Sequence changes in a two-helix minibinder against a Bacteroidia receiver domain

The target was a protein containing a response regulator receiver domain, from Bacteroidia; such domains typically accept a phosphoryl group from a partner kinase in bacterial signalling. The binder was a 77-residue minibinder. Every structure and every binding outcome described here was computed, and none was measured in the laboratory.

Target sequence: MNKTFESEVLLIEDNPNDAELTIRAVKKQGMGIKIHHVKDGEEAMNFLFDENRKVHRQQIAKIKVIFLDLKLPKIMGLEILRELKDNPHTSHIPVIILSSSREDSDINTAYHYGVNGYIVKPVIYEDYTDAIQNAARFWLFINETIRI

Starting design: MSEAEEMRERTILNLSLFRRAMQNQLDLVERKQRILARRGDDSPRARRLAQRLAERKAYIRSIIAELERKIREARAA

In silico complex, binder last:
């Protein structure tokens, strides 16, 4: 419970092997990175929003990036992406899609909904690790919102 | 298609998608630069914001250049 208020990364991924690979790749960017992992879309929505559809602002205050699998039980990933980008309290949080889909239509739909990045899950582990590490490096350590 | 060739294509795709993400970030920074410039505000705060936007733009451009190099190398391999 208390550790969820310190999370810097939210990982929304139902596949335990993919989740383990993603967590390991993210942690290679920094030993102290706090990762919160949820296994389905319902857990994701409950982490982000309370029963009155208000954002859990304290819970997400330190989140710098969300890694979001498109295929999730219960609530689909594109639906979660849309909710995040339509809410003014969460729309600034970078969202990186993880997907096995290479279809241009899926990629373009995600960008239409305002996704910040899209990573195609590769066949082999090393390529997946590199893609995640590059995204984590930028979105965790380099990205900064400049308010004008 | 061989396994090595498929691996190369997925590497190129993910590099291209990261470049697209960086280009989108660059576009956002450039839009903010235009908005700030239209205000005509010469305050110290506005000057600091303009400097931060310029530094961010240069950094993102360097990332894009490196990604473009890697894509060219992967395609030539």
């Amino acid at each position: 419970m208390n550790k969820t208020f310190e999370s810097e990364v939210l990982l929304i991924e139902d596949n335990p092997n993919d989740a383990e690979l993603t967590i390991r790749a993210v942690k290679k960017q920094g030993m102290g990175i706090k990762i919160h992992h949820v296994k389905d879309g319902e857990e994701a929505m409950n982490f982000l929003f309370d029963e009155n559809r208000k954002v859990h602002r304290q819970q997400i205050a330190k989140i710098k990036v969300i890694f979001l699998d498109l295929k999730l039980p219960k609530i689909m990933g594109l639906e979660i992406l849309r909710e995040l980008k339509d809410n003014p309290h969460t729309s600034h949080i970078p969202v990186i899609i993880l997907s096995s889909s290479r279809e241009d239509s899926d990629i373009n739909t995600a960008y239409h909904y305002g996704v910040n990045g899209y990573i195609v899950k590769p066949v082999i582990y090393e390529d997946y690790t590199d893609a995640i590490q590059n995204a984590a490096r930028f979105w965790l350590f380099i990205n900064e919102t400049i308010r004008i | 298609m061989s396994e090595a060739e498929e691996m190369r294509e997925r590497t190129i795709l993910n590099l291209s998608l990261f470049r697209r993400a960086m280009q989108n970030q660059l576009d956002l920074v450039e839009r903010k630069q235009r908005i700030l410039a239209r205000r005509g505000d010469d305050s110290p705060r506005a000057r600091r914001l303009a400097q931060r936007l310029a530094e961010r733009k240069a950094y993102i451009r360097s990332i894009i250049a490196e990604l473009e190099r890697k894509i060219r190398e992967a395609r030539a391999a």

In its modelled pose, the starting design met the target through two helices. On helix 1, M7 lay against I124 of the target, R10 and N14 hydrogen bonded to the backbones of K121 and V120, and L13 and L17 covered R102, V120, I107 and Y118. Further along, F18 touched N134 and A135, Q25 lay over F138 and W139, and K32, I35 and R39 reached the end of the target chain around I146 and I148. Helix 2 added L53 against I146, Y59 against I142, I63 against F138, and R52 and R56, both paired with the acidic E144. One feature looked awkward: R10 sat close to R102, which has the same charge. Each trial below altered the working design, meaning the best-ranked design up to that point, and a variant replaced it only if predicted to bind better.

Trial 1. The binder was changed by E to D at position 6 and R to V at position 45, and the predicted consequence for binding was no clear net effect. The working design was kept. E6, on helix 1, had only grazed the target's R102 and V123, whereas D6 formed a salt bridge with R102. On helix 2, R45 had brushed R147, and V45 kept no lasting contact. The new charge pairing was perhaps offset by the lost arginine, but the two changes were not tested apart.

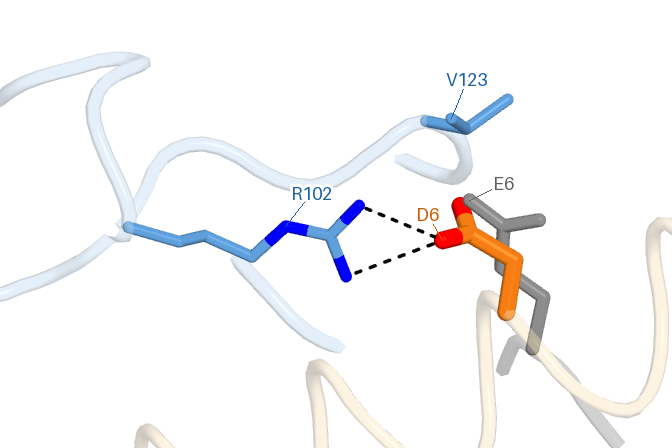
Close-up of E to D at position 6, with the old side chain in gray, the new one in orange and the target's R102 and V123 in blue. Each close-up shows one of several predicted models, with close polar atoms joined by dashes; the discussion ignores those that don't recur across predictions.

Trial 2. Swapping in Y for F at position 18 and P for Q at position 25 was predicted to leave a better binder of the target, and this variant became the working design. Both positions are on helix 1. F18 had touched N134 and A135; Y18 instead lay among I119, V120, D127, Y128 and A131 and hydrogen bonded to the backbone of V120. P25 stayed against F138 and W139, as Q25 had. The binder also shifted, and N14 now hydrogen bonded to R102 and to the backbone of K121. Tyrosine's hydroxyl, which phenylalanine lacks, probably helped at position 18, though the share owed to P25 is unknown.

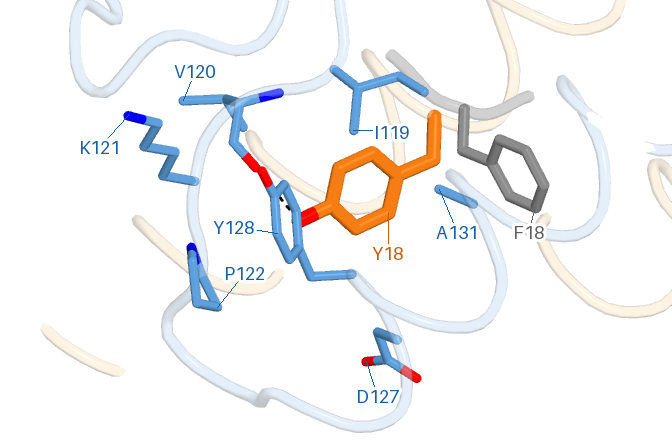
Close-up of F to Y at position 18, the old binder laid onto the new pose, with the target's I119, V120, K121, P122, D127, Y128 and A131.

Trial 3. With R to I at position 10 and N to L at position 24, the binder likely ranked far below the working design, which was therefore retained. On helix 1, R10 had been near the like-charged R102 and against V123; I10 rested on R102 and P122. N24 had hydrogen bonded to the target's N116 and touched W139, while L24 only skimmed N116. The pose moved and N14 lost its hydrogen bonds to R102 and K121. Removing a like-charge contact did not rescue the pair, possibly because leucine's side chain cannot hydrogen bond to N116.

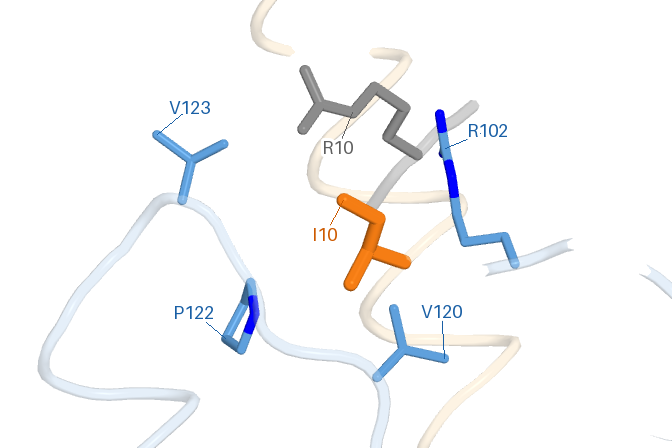
Close-up of R to I at position 10, with the target's R102, V120, P122 and V123.

Trial 4. L to M at position 15 together with I to V at position 63: probably a much worse binder, so the working design stood. L15, on helix 1, had lain against D127, and I63, on helix 2, against N134. Neither replacement held a steady contact. The binder shifted, N14 again lost its hydrogen bonds to R102 and K121, and R10 moved from V123 to P122 and the K121 backbone. Valine is shorter than isoleucine and may have fallen short of N134, but the pair cannot be separated here.

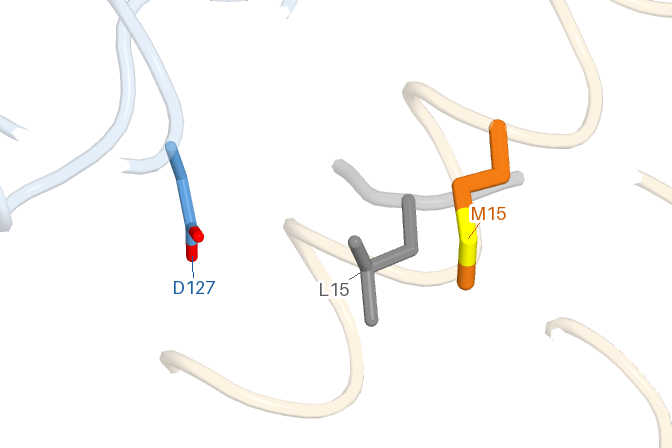
Close-up of L to M at position 15, with the target's D127.

Trial 5. The binder was changed by L to V at position 49, and the predicted consequence was a severe impairment of binding. The change was not carried forward. On helix 2, L49 had rested on the target's I146; V49 touched I148 instead. Nearby, K32 exchanged a hydrogen bond to the backbone of E144 for one to the backbone of I146, and R56 gave up its salt bridge with E144 to lie against I146. The smaller valine probably filled the space beside I146 less well.

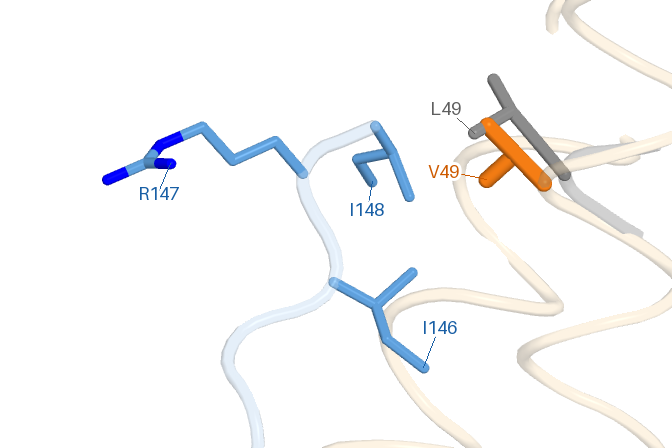
Close-up of L to V at position 49, the old binder laid onto the new pose, with the target's I146, R147 and I148.

Trial 6. Swapping in W for N at position 14 and W for Y at position 18 was predicted to leave a far weaker binder of the target, and the working design remained in place. Both residues sit on helix 1. N14 had hydrogen bonded to R102 and the backbone of K121 while touching V120; Y18 had nestled among I119, V120, D127, Y128 and A131, with a hydrogen bond to the V120 backbone. The model gave no trustworthy placement for the variant, so its contacts cannot be read. Two large tryptophans were perhaps too bulky for this stretch.

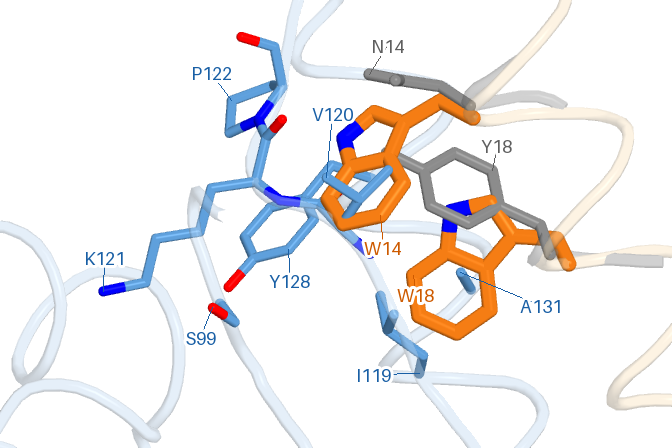
Close-up of Y to W at position 18 and N to W at position 14, the variant laid onto the earlier design's pose, with the target's S99, I119, V120, K121, P122, Y128 and A131.

Trial 7. With R to E at position 61, the binder likely ranked far below the working design, which was kept. R61, on helix 2, had no lasting contact with the target, and the variant could not be placed reliably. The change reverses a charge, but the contacts do not explain why the predicted loss was so large.

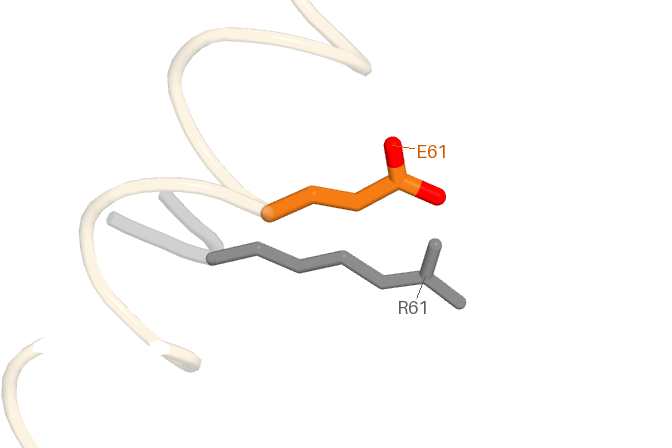
Close-up of R to E at position 61, where no target residue is close enough to be drawn.

Trial 8. T to I at position 11 together with R to K at position 39: probably a much worse binder, and neither change was adopted. Both lie on helix 1. T11 had made only slight contact with V123 and I124, and R39 had rested on I148. No dependable pose emerged for the variant. Lysine keeps arginine's positive charge and T11 contributed little, so the contacts offer no clear reason for the drop.

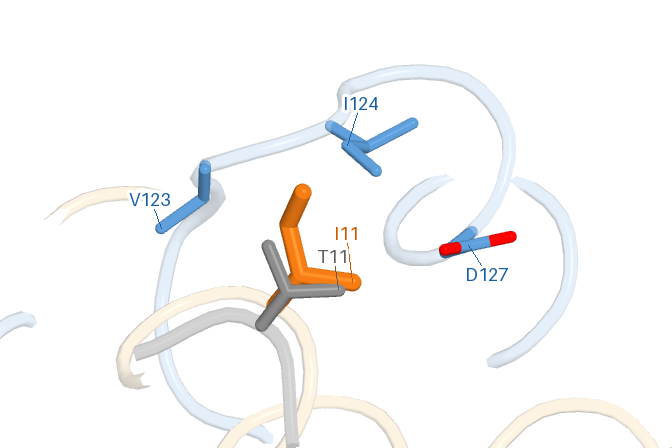
Close-up of T to I at position 11, the variant laid onto the earlier design's pose, with the target's V123, I124 and D127.

Trial 9. The binder was changed by L to K at position 15, and the predicted consequence was impaired binding, plain but not among the largest losses. The working design continued unchanged. L15 on helix 1 had touched the target's D127. A lysine might have been expected to pair with that acidic residue, yet K15 held no steady contact. The binder shifted, E6 gained a salt bridge with R102, and N14 lost its hydrogen bonds to R102 and K121. The gain at E6 evidently did not compensate in the prediction.

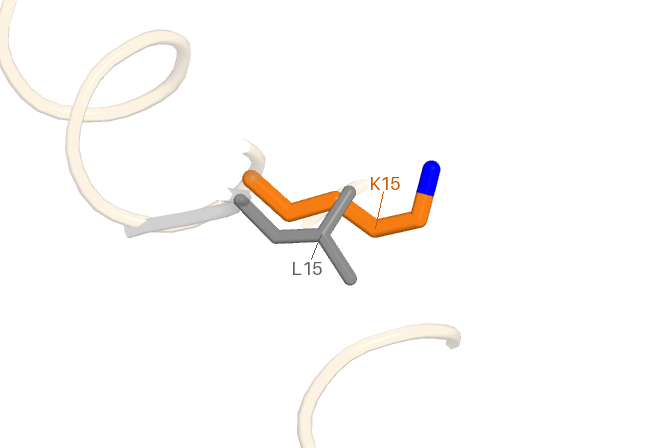
Close-up of L to K at position 15, the old binder laid onto the new pose, where no target residue is close enough to be drawn.

Trial 10. Swapping in E for I at position 63 was predicted to leave a far weaker binder of the target, so the change was dropped. I63, on helix 2, had rested against N134, and E63 made no lasting contact. The pose shifted: E6 gained a salt bridge with R102 and R10 reached V120 and P122, but N14 lost its hydrogen bonds to R102 and K121. Glutamate's charge was probably a poor substitute for isoleucine's greasy surface.

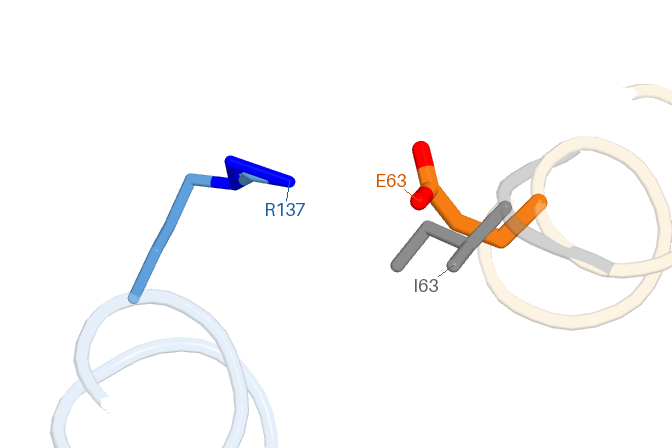
Close-up of I to E at position 63, the old binder laid onto the new pose, with the target's R137.

Trial 11. With N to W at position 14 and P to I at position 25, the binder likely ranked far below the working design, which stayed as it was. On helix 1, N14 had supplied hydrogen bonds to R102 and the backbone of K121, and P25 had covered F138 and W139. The variant's pose was too uncertain to show what replaced them. Tryptophan is much larger than asparagine and may not have fitted, though the isoleucine could also have contributed.

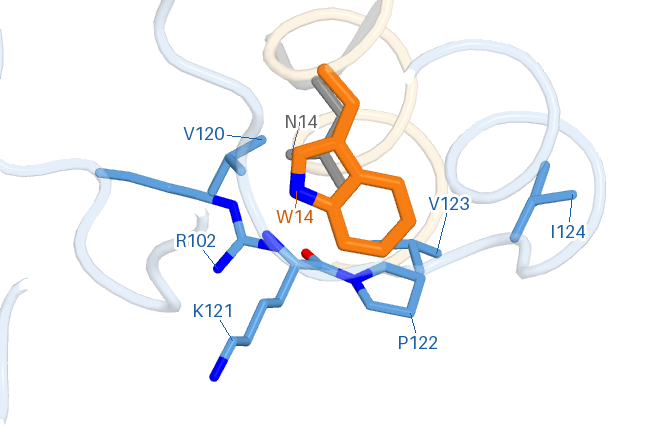
Close-up of N to W at position 14, the variant laid onto the earlier design's pose, with the target's R102, V120, K121, P122, V123 and I124.

Trial 12. A to Y at position 21: probably a much worse binder, and A21 was retained. This small helix 1 residue had lightly met Y111, N116, G117, Y118 and I119. Y21 made fuller contact with Y111, V115, N116, G117 and Y118, but the binder shifted and N14 lost its hydrogen bonds to R102 and K121. The likely reason is size: tyrosine gained surface of its own while apparently pushing the helix out of a better position.

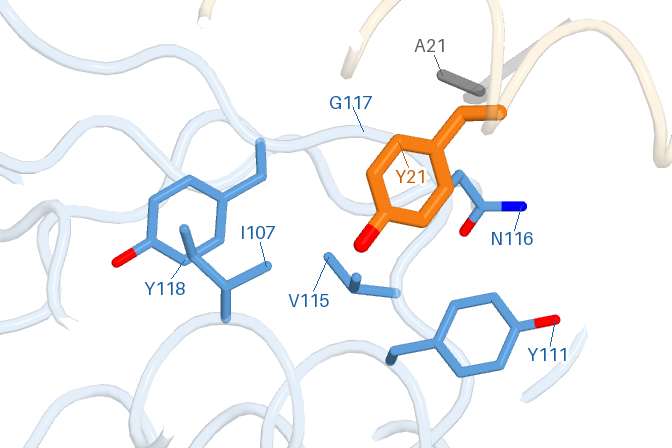
Close-up of A to Y at position 21, the old binder laid onto the new pose, with the target's I107, Y111, V115, N116, G117 and Y118.

Trial 13. The binder was changed by N to H at position 24, and the predicted consequence was a severe impairment of binding. The working design was left alone. N24, on helix 1, had hydrogen bonded to the target's N116 and touched W139. The variant had no well-defined pose. Histidine is also polar, so polarity alone was seemingly not enough; its larger ring may have suited the spot poorly.

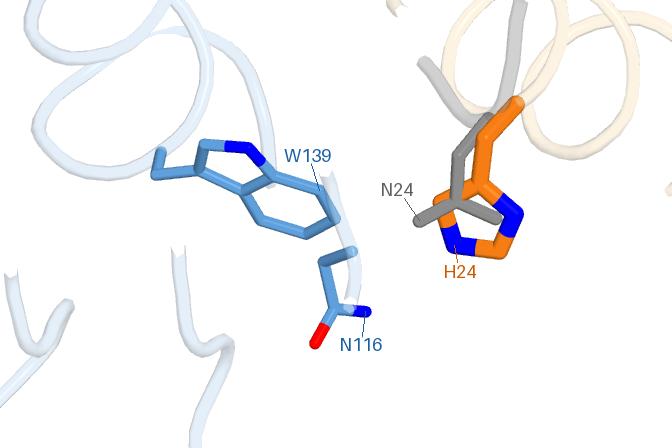
Close-up of N to H at position 24, the variant laid onto the earlier design's pose, with the target's N116 and W139.

Trial 14. Swapping in F for M at position 7 was predicted to leave a far weaker binder of the target, and M7 was kept. Near the start of helix 1, M7 had lain against V123. The model could not settle on where the variant sat. Both side chains are hydrophobic, so the difference may lie in shape, with the flexible methionine fitting more easily than a rigid ring.

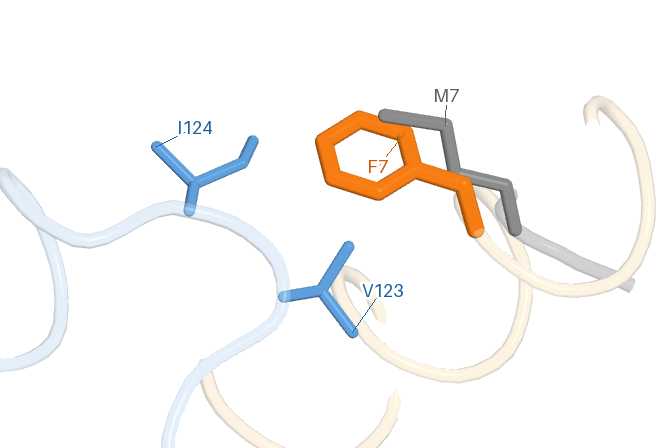
Close-up of M to F at position 7, the variant laid onto the earlier design's pose, with the target's V123 and I124.

Trial 15. With L to V at position 53 and K to R at position 70, the binder likely ranked far below the working design, and both changes were set aside. On helix 2, L53 had covered I146 and K70 had formed a salt bridge with D127. The variant's placement was unreliable. Arginine keeps the positive charge, so the shorter valine is one possible cause, but the pair was not separated.

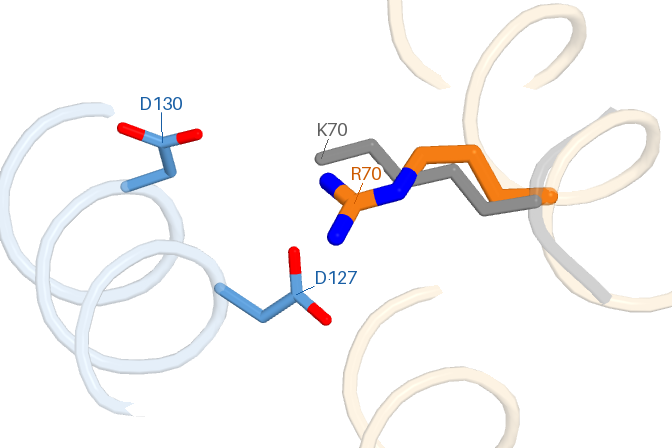
Close-up of K to R at position 70, the variant laid onto the earlier design's pose, with the target's D127 and D130.

Trial 16. Y to W at position 59: probably a better binder, and the variant became the working design. On helix 2, Y59 had rested on R137 and I142. W59 kept both and added N134. In exchange, K32 lost its hydrogen bond to the backbone of E144 and R56 its salt bridge with E144. Tryptophan's broader aromatic surface probably outweighed those polar losses in the prediction.

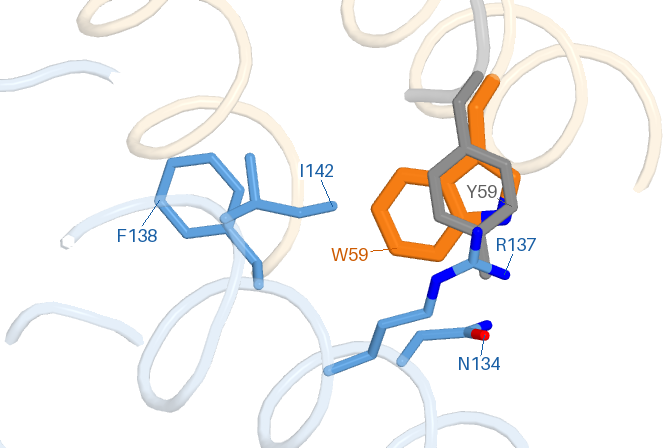
Close-up of Y to W at position 59, with the target's N134, R137, F138 and I142.

Trial 17. The binder was changed by L to H at position 28 and K to N at position 70, and the predicted consequence was a severe impairment of binding. The working design, now carrying W59, was kept. L28 on helix 1 had lain against F138 and W139, and K70 on helix 2 had paired with D127. No reliable pose was found. Histidine is less greasy than leucine and asparagine lacks lysine's charge, so either change could have hurt.

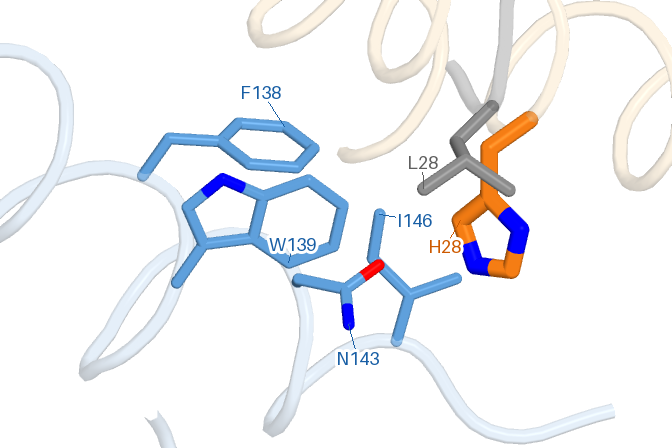
Close-up of L to H at position 28, with the target's F138, W139, N143 and I146.

Trial 18. Swapping in D for N at position 14 was predicted to leave a far weaker binder of the target, and N14 stayed. This helix 1 residue had hydrogen bonded to R102 and the backbone of K121 and touched V120. The variant's pose was not dependable. Aspartate is almost the same size, and its negative charge might have been expected to suit the basic R102 and K121, so the site apparently favored asparagine's neutral amide.

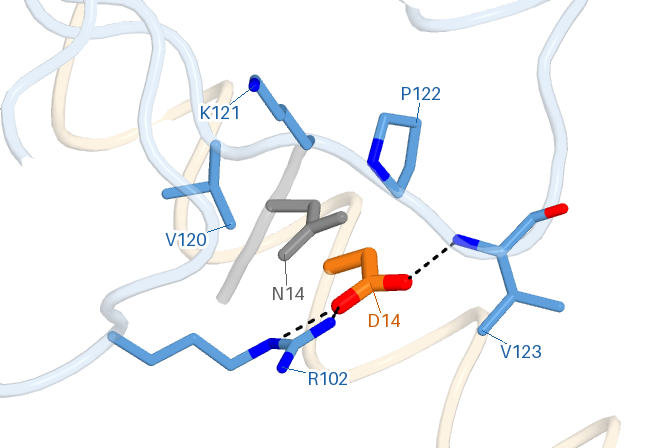
Close-up of N to D at position 14, with the target's R102, V120, K121, P122 and V123.

The best design overall was the one from trial 16, which carried Y18, P25 and W59. It was predicted to bind far better than the starting design.

Final design: MSEAEEMRERTILNLSLYRRAMQNPLDLVERKQRILARRGDDSPRARRLAQRLAERKAWIRSIIAELERKIREARAA

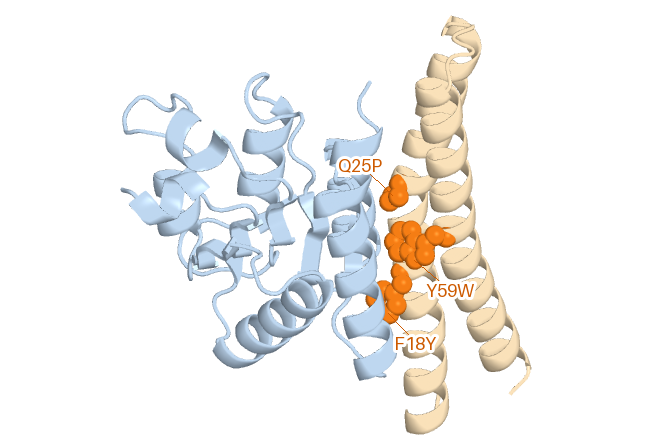
The whole final complex, target in pale blue and binder in pale orange, with the side chains that differ from the start as orange spheres.

For this target, the predictions favored a binder whose first helix pairs precise polar contacts with snug hydrophobic ones. Position 14 carried the most consistent lesson: asparagine, reaching R102 and the backbone of K121, was favored over aspartate, and both variants with tryptophan there fared badly alongside a second change. Position 24 favored asparagine facing N116 and W139; histidine alone was predicted to be far worse. Position 18 appeared to want tyrosine, near V120 and D127, although its gain came together with P25 and tryptophan was tried only beside W14.

Around the target's N134, R137, F138 and I142, the predictions favored greasy or aromatic surface: tryptophan over tyrosine at position 59, isoleucine over glutamate at position 63, and probably leucine at position 28. Leucine was favored over valine at position 49, near I146, and over lysine at position 15, near D127. Lysine at position 70 paired with D127 in the final model, but its importance was never isolated.

The changes to avoid, on these predictions, are extra bulk at position 21, where alanine fitted best, phenylalanine in place of methionine at position 7, and charge reversal at position 61, even though R61 touched nothing. More contact was not always better: Y21 gained surface and still ranked far lower, while W59 gave up polar contacts and ranked higher. A new side chain is best judged by whether the rest of the interface, N14 above all, stays in place around it.